Interviewer: The target is a transposase IS200-like domain-containing protein from Katanobacteria: MPTKNKQKILVEGGVYHAFNRGYNKKKVFRSMEDFYTFRYLLRKYLEPGFKIKRKIFISGVEFVDFVTPSYLYEEVEVFAYCLMPNHFHLLIKQKTKKGMSKLMNRVLASYSRYFSQKYNIVGSAWQGTYKAVKIESEKQFTRVFAYIHENPAELGVDIDEYMFSSSKLYSKGVTWDDKWIKRVAL

The starting antibody Fv, numbered sequentially along each chain, is: VH: QVQLQQPGAELVRPGASVKLSCKASGYTFTDYRMNWFKQRPDQGLEWIGRIAPFDGDTHYNQKFKDKAILTVDRSSSTAYMQLSSLTSEDSAVYYCTRRGGGSSRSTSLDYWGQGTSVTVSS VL: DVVMTQTPLSLPVSLGDQASISCRSSQTLVAAGVPVPLHWYLQKPGQSPKLLIYKNSNRFSGVPDRFSGSGSGTDFTLKISRVEAEDLGVYFCSQLYLYHYTFGGGTKLEIK

Here is the predicted structure of the unmutated complex.
């Protein structure tokens, strides 16, 4: 992992490598459902038109309702991601000064509650607050973009077959159907 | 041409430390993970650990976590492995090798150094 | 703990023969729903290992087409259709799983 910046320098329009790992280096994604849950939380705030499906009961009869989340896609864009068993990486642009902080606080807090409830764990799933390193150049952007997508090779798998990163989406001939990710040309 | 240059031999005394070098050329050093292996004649290849030159991140085989320390010098494109508290069990050929298969997308080890023969002898 | 077992340990052949080397993993390796591929290496006498076959069946650059790899799950095979003198040495299979490389014990290909 890149060296963390102890003091975040958050500016409007800034691009960042955002990451965190599990408390005491433990796995934060222990089953397929855990990976899907974290990705669902990102989609909830970043995908235009995303609706939360919920069941409600009126006089014992089940109805389906749809709730509009408080979207963040006008405040923050995600260019790349990777979810590893014990950590995650995001390549983010915040379009407002607080966009990245809003996204991270909502997603990490919600995931930590899910994780703690599922595994009966006291305390946070995460090792402290998330880390963010500002991207200062195009060369740095290209290197971090590659770094994020190359991580799954550490698990022994082909990075283009890994389900929990944006690498497959950037492959030739793949339809861009993850609308919560902002496409970049490299 | 991708090359990983290692010194051919090191003779060291029991209890001492040795720092083995692996100088990379012919590719962008920070783009590829570097792995280290131990090979003894009566044992196969044994993985010691991996270092990511981009940020210095390491992972070790549990057997070697108190024996080996992996570092890099990005300015000279050189990876290092320090072995400590040497005993006769540490006498072996040590290889550095790049994970890559022609790119950083593969899990194969595509280029290997020639190996450093470490002999621990009083 | 993953164990990779190669058979045979020694394979004597005549030049021009077909050779077949087996590698068995103690378990099917899958990471986050994706099967882990297997790689083959050749170590000639006095040399470092060299990559031969990657991702089960793909020949590395410069590897002759008489080499072929196959298999999945726990069972993998390397075949040499016509053994030449330059093919002699020790063959290793290997997988990377959760940061850890495991190598088989090796198969020595040698002339009768």

Designer: Every structure here, and every gain, loss or tie in binding, is computed rather than measured.

Interviewer: The first round puts tyrosine in place of heavy-chain Arg33, which forms salt bridges with target Glu150 and Glu154, and phenylalanine in place of heavy-chain Thr107, which rests on target Ala153 and Gly156. Is the predicted effect on affinity positive, negative or null?

Designer: Strongly negative. No reliable bound arrangement emerges. Lost charge pairing or crowding by the rings could be responsible.

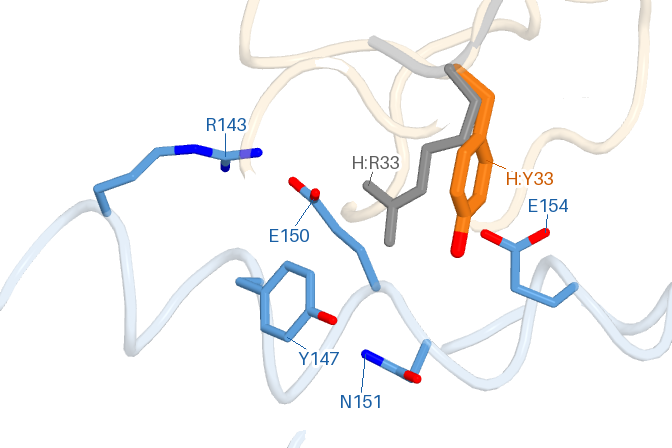
Heavy-chain Tyr33 is overlaid on the earlier pose near target Glu150 and Glu154, with the old side chain gray, the new orange and target residues blue. Dashes in these pictures mark polar contacts in a single prediction; a bond that most other predictions lack is treated as absent in the text.

Interviewer: Take serine in place of heavy-chain Asp55, which touches target Pro2, and alanine in place of light-chain Leu96, which lies against target Gly156. Is modelled binding better or worse than the running best?

Designer: Far worse, with no trustworthy placement. Shortening both side chains may remove support, but I can't separate their effects.

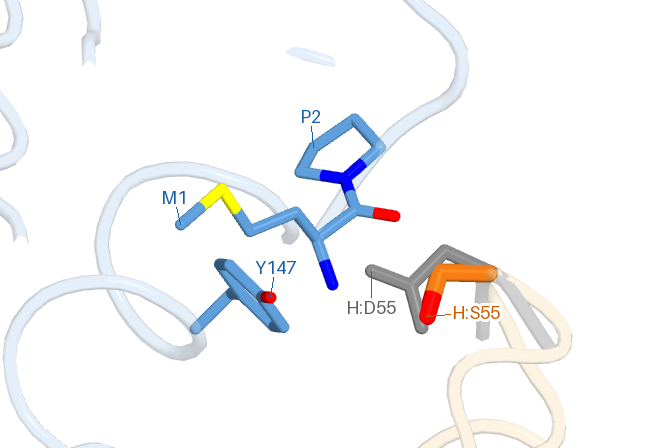
Heavy-chain Ser55 is overlaid on the earlier pose near target Pro2 and Tyr147.

Interviewer: Could glutamine in place of heavy-chain Ser104, which grazes target Glu150, and serine in place of light-chain Leu96, against target Gly156, boost affinity?

Designer: No, predicted binding drops sharply, and the docking is again uncertain. Both this round and the previous one shrink light-chain Leu96, suggesting its bulk matters.

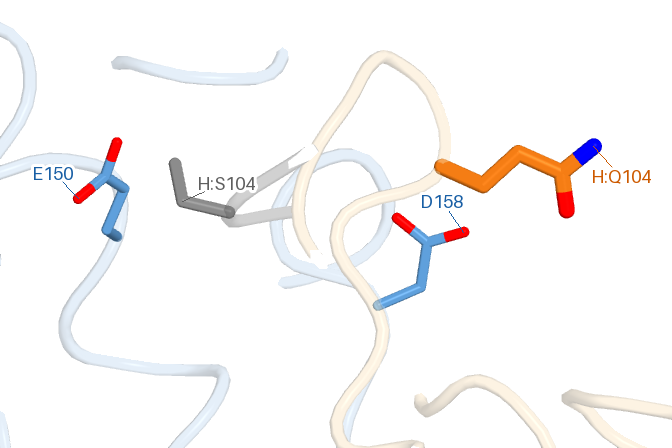
Heavy-chain Gln104 is overlaid on the earlier pose near target Glu150 and Asp158.

Interviewer: Light-chain Ala32 touches target Tyr162. With glycine in its place, does expected binding match, exceed or fall short of the running best?

Designer: It falls short. Glycine only brushes target Tyr162 and Met163, and heavy-chain Arg105 loses target Ile159 and Ser167. Despite gains elsewhere, the missing methyl group may loosen the fit.

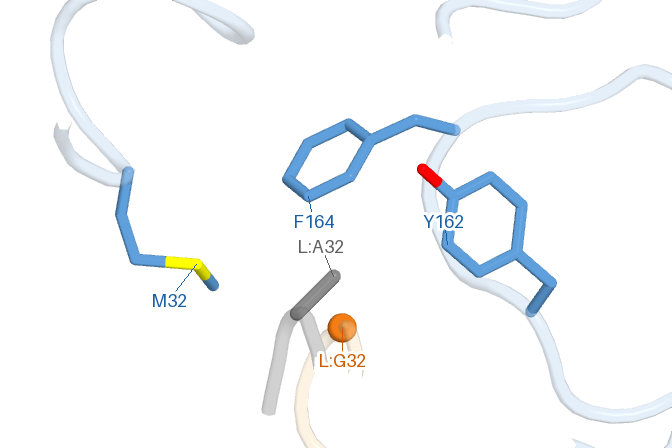
Light-chain Gly32 is shown with target Met32, Tyr162 and Phe164.

Interviewer: I'm considering tyrosine in place of heavy-chain Arg105, which contacts target Ile159, Asp160 and Ser167, and glutamate in place of light-chain Leu98, whose backbone hydrogen-bonds to target Leu155. Is predicted binding better or worse?

Designer: Better, so both mutations join the running best. The glutamate keeps the backbone bond and adds a salt bridge to target Lys27. The tyrosine makes no lasting contact, but heavy-chain Ser103 now hydrogen-bonds to target Asp160, while heavy-chain Arg33 lets go of target Glu150. The new charge pair plausibly helps, though neither mutation appears alone.

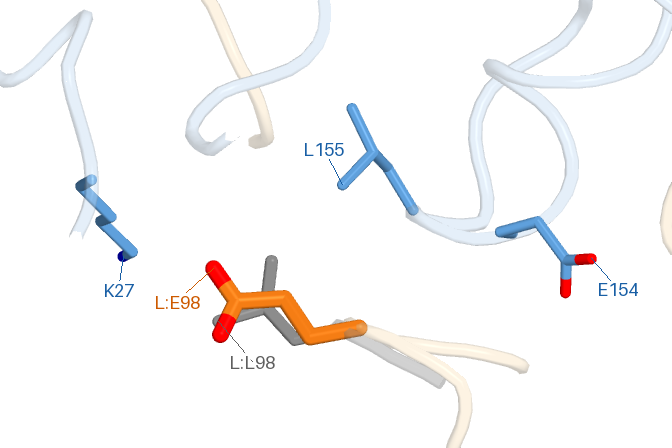
Light-chain Glu98 is shown with target Lys27, Glu154 and Leu155.

Interviewer: Next come lysine in place of heavy-chain Arg50, methionine in place of heavy-chain Thr107, and arginine in place of light-chain Tyr99. The arginine and tyrosine being replaced hold target Glu154, and the threonine touches target Ala153, Gly156 and Val157. What is the predicted effect?

Designer: Strongly negative, without a dependable binding position. Both enlargements of heavy-chain Thr107 accompany this result, so space there may be tight.

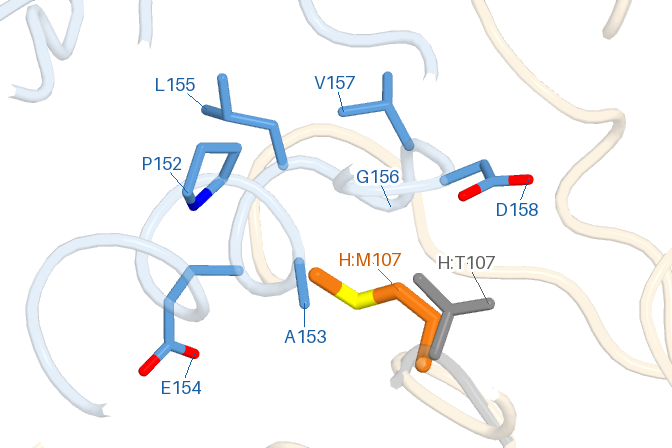
Heavy-chain Met107 is overlaid on the earlier pose near target Ala153, Gly156 and Val157.

Interviewer: Heavy-chain Gly101 only skims target Glu150. Does arginine in its place leave modelled binding better or worse?

Designer: Better, and it carries forward. The arginine lies against target Glu150, probably adding surface contact and positive charge beside an acid. Predicted binding improves even though light-chain Glu98 loses its salt bridge.

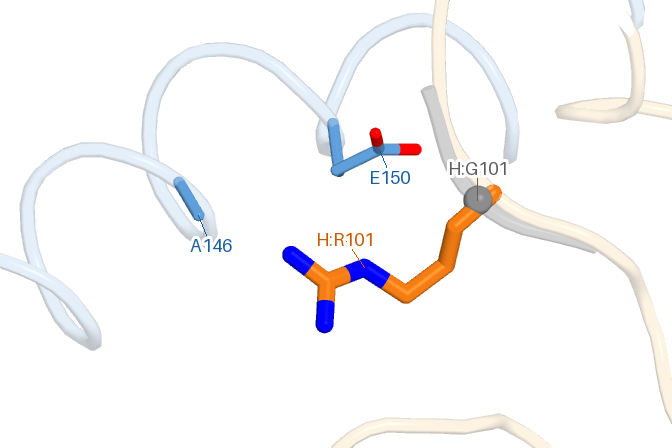
Heavy-chain Arg101 is shown with target Ala146 and Glu150.

Interviewer: Heavy-chain Arg99 touches target Ala153 and pairs with Glu154, heavy-chain Arg101 meets target Glu150, and light-chain Val36 meets target Gly156. Could tyrosine, lysine and leucine in their respective places boost affinity?

Designer: No, predicted binding falls steeply. Lysine still meets target Glu150, and leucine adds target Val157. Tyrosine hydrogen-bonds to the backbone of target Ala153 and Glu154 but cannot replace the salt bridge, a likely cost.

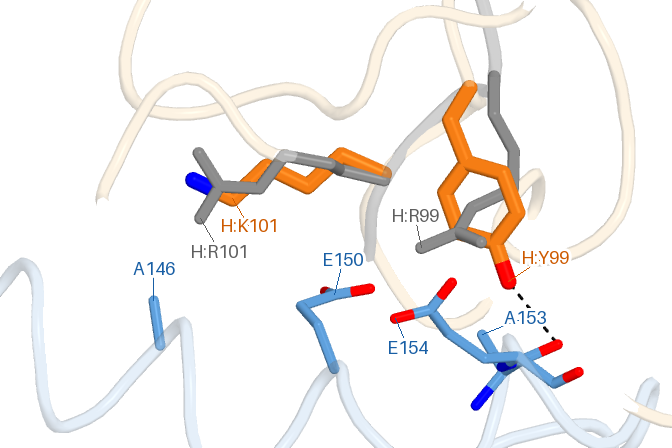
Heavy-chain Tyr99 and Lys101 are shown with target Glu150, Ala153 and Glu154.

Interviewer: Try phenylalanine in place of both heavy-chain Arg33, paired with target Glu154, and light-chain Pro37, which grazes target Gly156, Val157 and Asp158. Does expected binding match, exceed or trail the running best?

Designer: It trails. Light-chain Phe37 gains a backbone hydrogen bond to target Gly156 and closer contact with Val157 and Asp158. Heavy-chain Phe33 merely leans on target Glu154, and losing that charge pair may outweigh the gains.

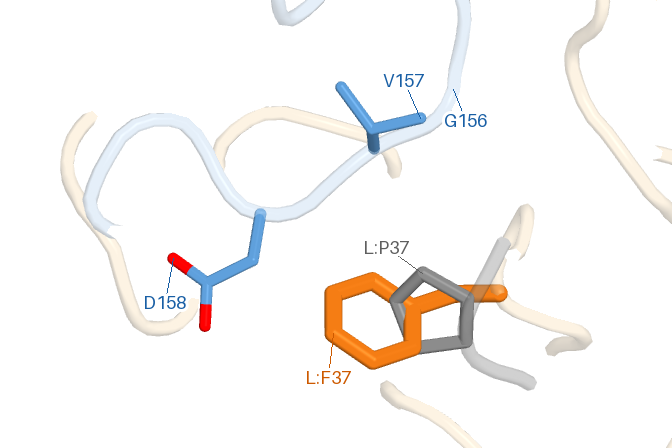
Light-chain Phe37 is shown with target Gly156, Val157 and Asp158.

Interviewer: Suppose I order methionine in place of heavy-chain Arg99, which contacts target Ala153 and Glu154. Should I expect better or worse binding?

Designer: Worse, by prediction. Methionine keeps target Ala153 but forfeits the salt bridge to Glu154. This lone mutation suggests that a long side chain needs positive charge here.

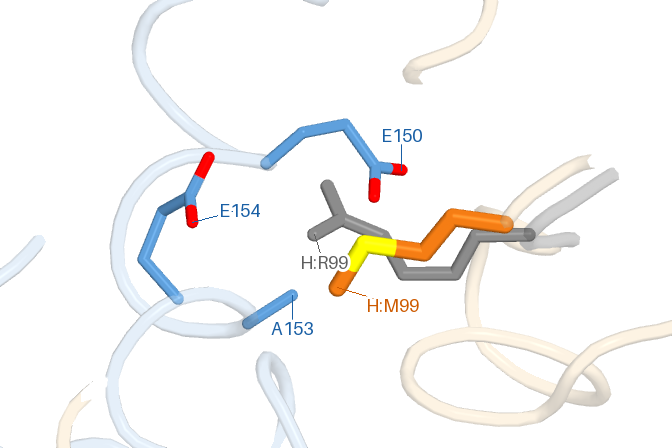
Heavy-chain Met99 is shown with target Glu150, Ala153 and Glu154.

Interviewer: Heavy-chain Arg50 and Arg99 pair with target Glu154, and heavy-chain Ser103 hydrogen-bonds to target Asp160. What is the predicted effect of lysine, glutamine and tryptophan in their respective places?

Designer: Negative. Lysine preserves its salt bridge, and tryptophan spreads across target Ile159, Asp160 and Ser171. Glutamine offers target Glu154 only a neutral hydrogen bond, again pointing to lost charge.

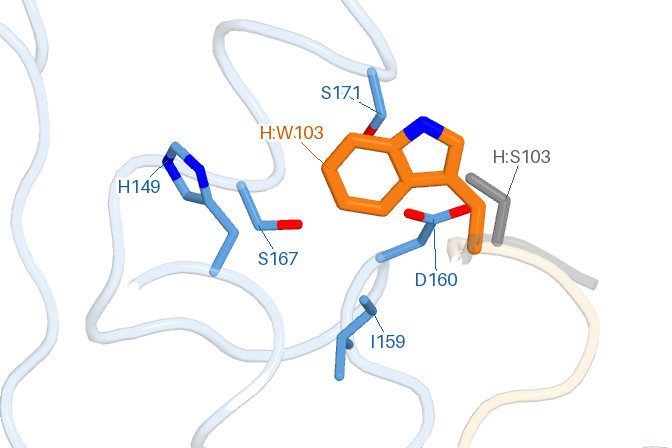
Heavy-chain Trp103 is shown with target Ile159, Asp160 and Ser171.

Interviewer: How about serine in place of light-chain Ala32, against target Tyr162 and Phe164, and threonine in place of light-chain Leu96, against target Gly156? Is modelled binding better or worse?

Designer: Worse. Serine adds target Phe35 and a hydrogen bond to Tyr162, and threonine still reaches target Gly156. Light-chain Glu98 regains its salt bridge but loses its backbone bond to target Leu155. These contacts don't clearly explain the decline.

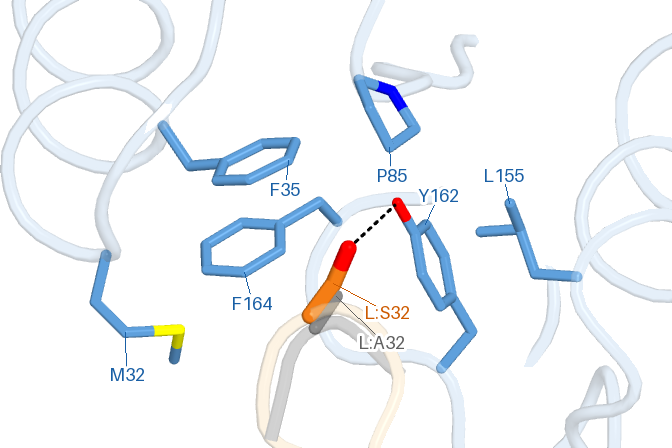
Light-chain Ser32 is shown with target Phe35, Tyr162 and Phe164.

Interviewer: Could arginine in place of heavy-chain Ser103, bonded to target Asp160, and leucine in place of light-chain Ala32, against target Tyr162 and Phe164, boost affinity?

Designer: No, predicted binding stays about level, so neither is kept. Arginine forms a salt bridge with target Asp160, and leucine touches target Met32, Phe35 and Tyr162. Contacts lost elsewhere, with target Ala153, Leu155 and Asp158, may cancel the benefit.

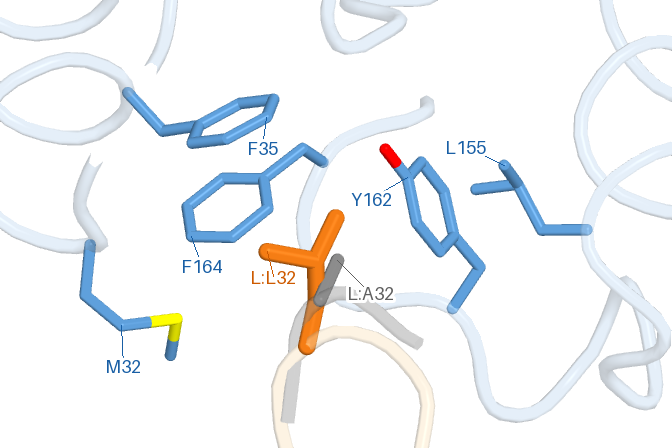
Light-chain Leu32 is shown with target Met32, Phe35 and Tyr162.

Interviewer: Heavy-chain Arg50 pairs with target Glu154, the heavy-chain Gly102 backbone bonds to target Glu150, and light-chain Leu96 meets target Gly156. With lysine, valine and glutamine in their respective places, does expected binding match, exceed or fall short of the running best?

Designer: It falls short. Lysine keeps the salt bridge, valine touches target Glu150, Ala153 and Ile159, and glutamine bonds to the backbone of target Ala153. However, heavy-chain Arg101 and Ser103 lose their contacts, perhaps because valine disturbs their loop.

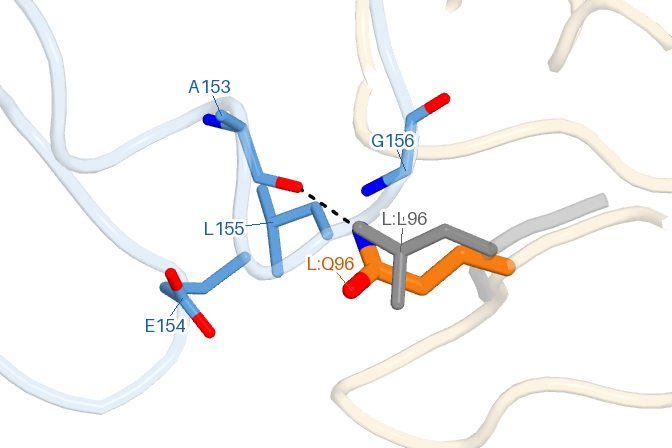
Light-chain Gln96 is shown with target Ala153, Glu154 and Gly156.

Interviewer: I'm weighing isoleucine in place of heavy-chain Ser106, which touches target Ile159; glycine in place of light-chain Ala32, against target Tyr162 and Phe164; and leucine in place of light-chain Pro37, which grazes target Gly156 through Asp158. Is predicted binding better or worse?

Designer: Better, and all three are kept. Isoleucine covers target Glu150, Ala153 and Ile159. Glycine makes a backbone hydrogen bond to target Met163. Leucine, which unlike proline has a backbone NH, bonds to target Gly156 and rests on Val157 and Asp158. Light-chain Glu98 also regains target Lys27. The same glycine mutation alone lowered predicted binding earlier, so it may depend on its surroundings or simply be outweighed.

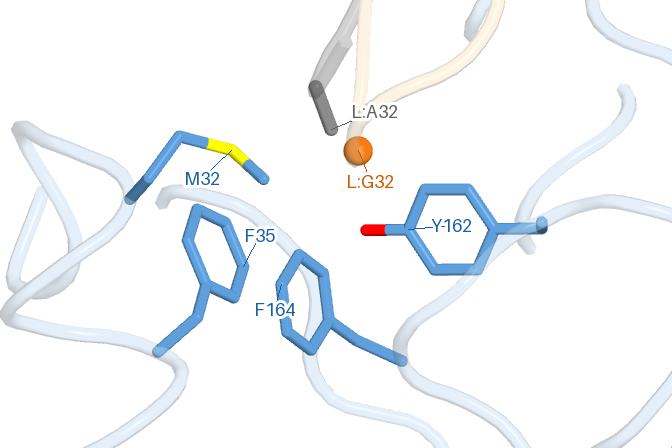
Light-chain Gly32 is shown with target Met32, Tyr162 and Phe164.

Interviewer: Which design is best overall?

Designer: That last one, predicted to bind far better than the start. It carries heavy-chain Arg101, Tyr105 and Ile106, and light-chain Gly32, Leu37 and Glu98: VH: QVQLQQPGAELVRPGASVKLSCKASGYTFTDYRMNWFKQRPDQGLEWIGRIAPFDGDTHYNQKFKDKAILTVDRSSSTAYMQLSSLTSEDSAVYYCTRRGRGSSYITSLDYWGQGTSVTVSS VL: DVVMTQTPLSLPVSLGDQASISCRSSQTLVAGGVPVLLHWYLQKPGQSPKLLIYKNSNRFSGVPDRFSGSGSGTDFTLKISRVEAEDLGVYFCSQLYEYHYTFGGGTKLEIK

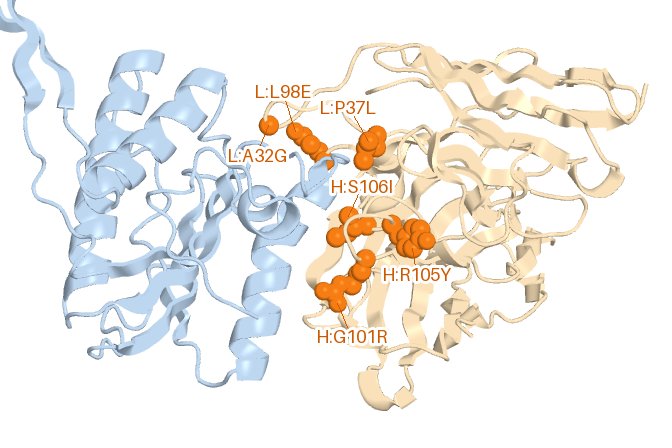
The final complex shows the target in pale blue, the binder in pale orange and the changed side chains as orange spheres.

Interviewer: What does this target want from a binder?

Designer: The predictions favor positive charge around its acids: heavy-chain Arg33, Arg50 and Arg99 at target Glu154, heavy-chain Arg101 at target Glu150, and light-chain Lys55 at target Asp158. Light-chain Glu98 supplies the opposite charge for target Lys27.

They also favor aliphatic side chains over target Ala153 through Ile159, from heavy-chain Ile106 and light-chain Leu37 and Leu96, with backbone hydrogen bonds to target Glu154, Gly156 and Met163.

Above all, they argue against neutralizing heavy-chain Arg99. Replacing heavy-chain Arg33 or light-chain Leu96, or enlarging heavy-chain Thr107, also looks unfavorable, though those changes only appear alongside other mutations.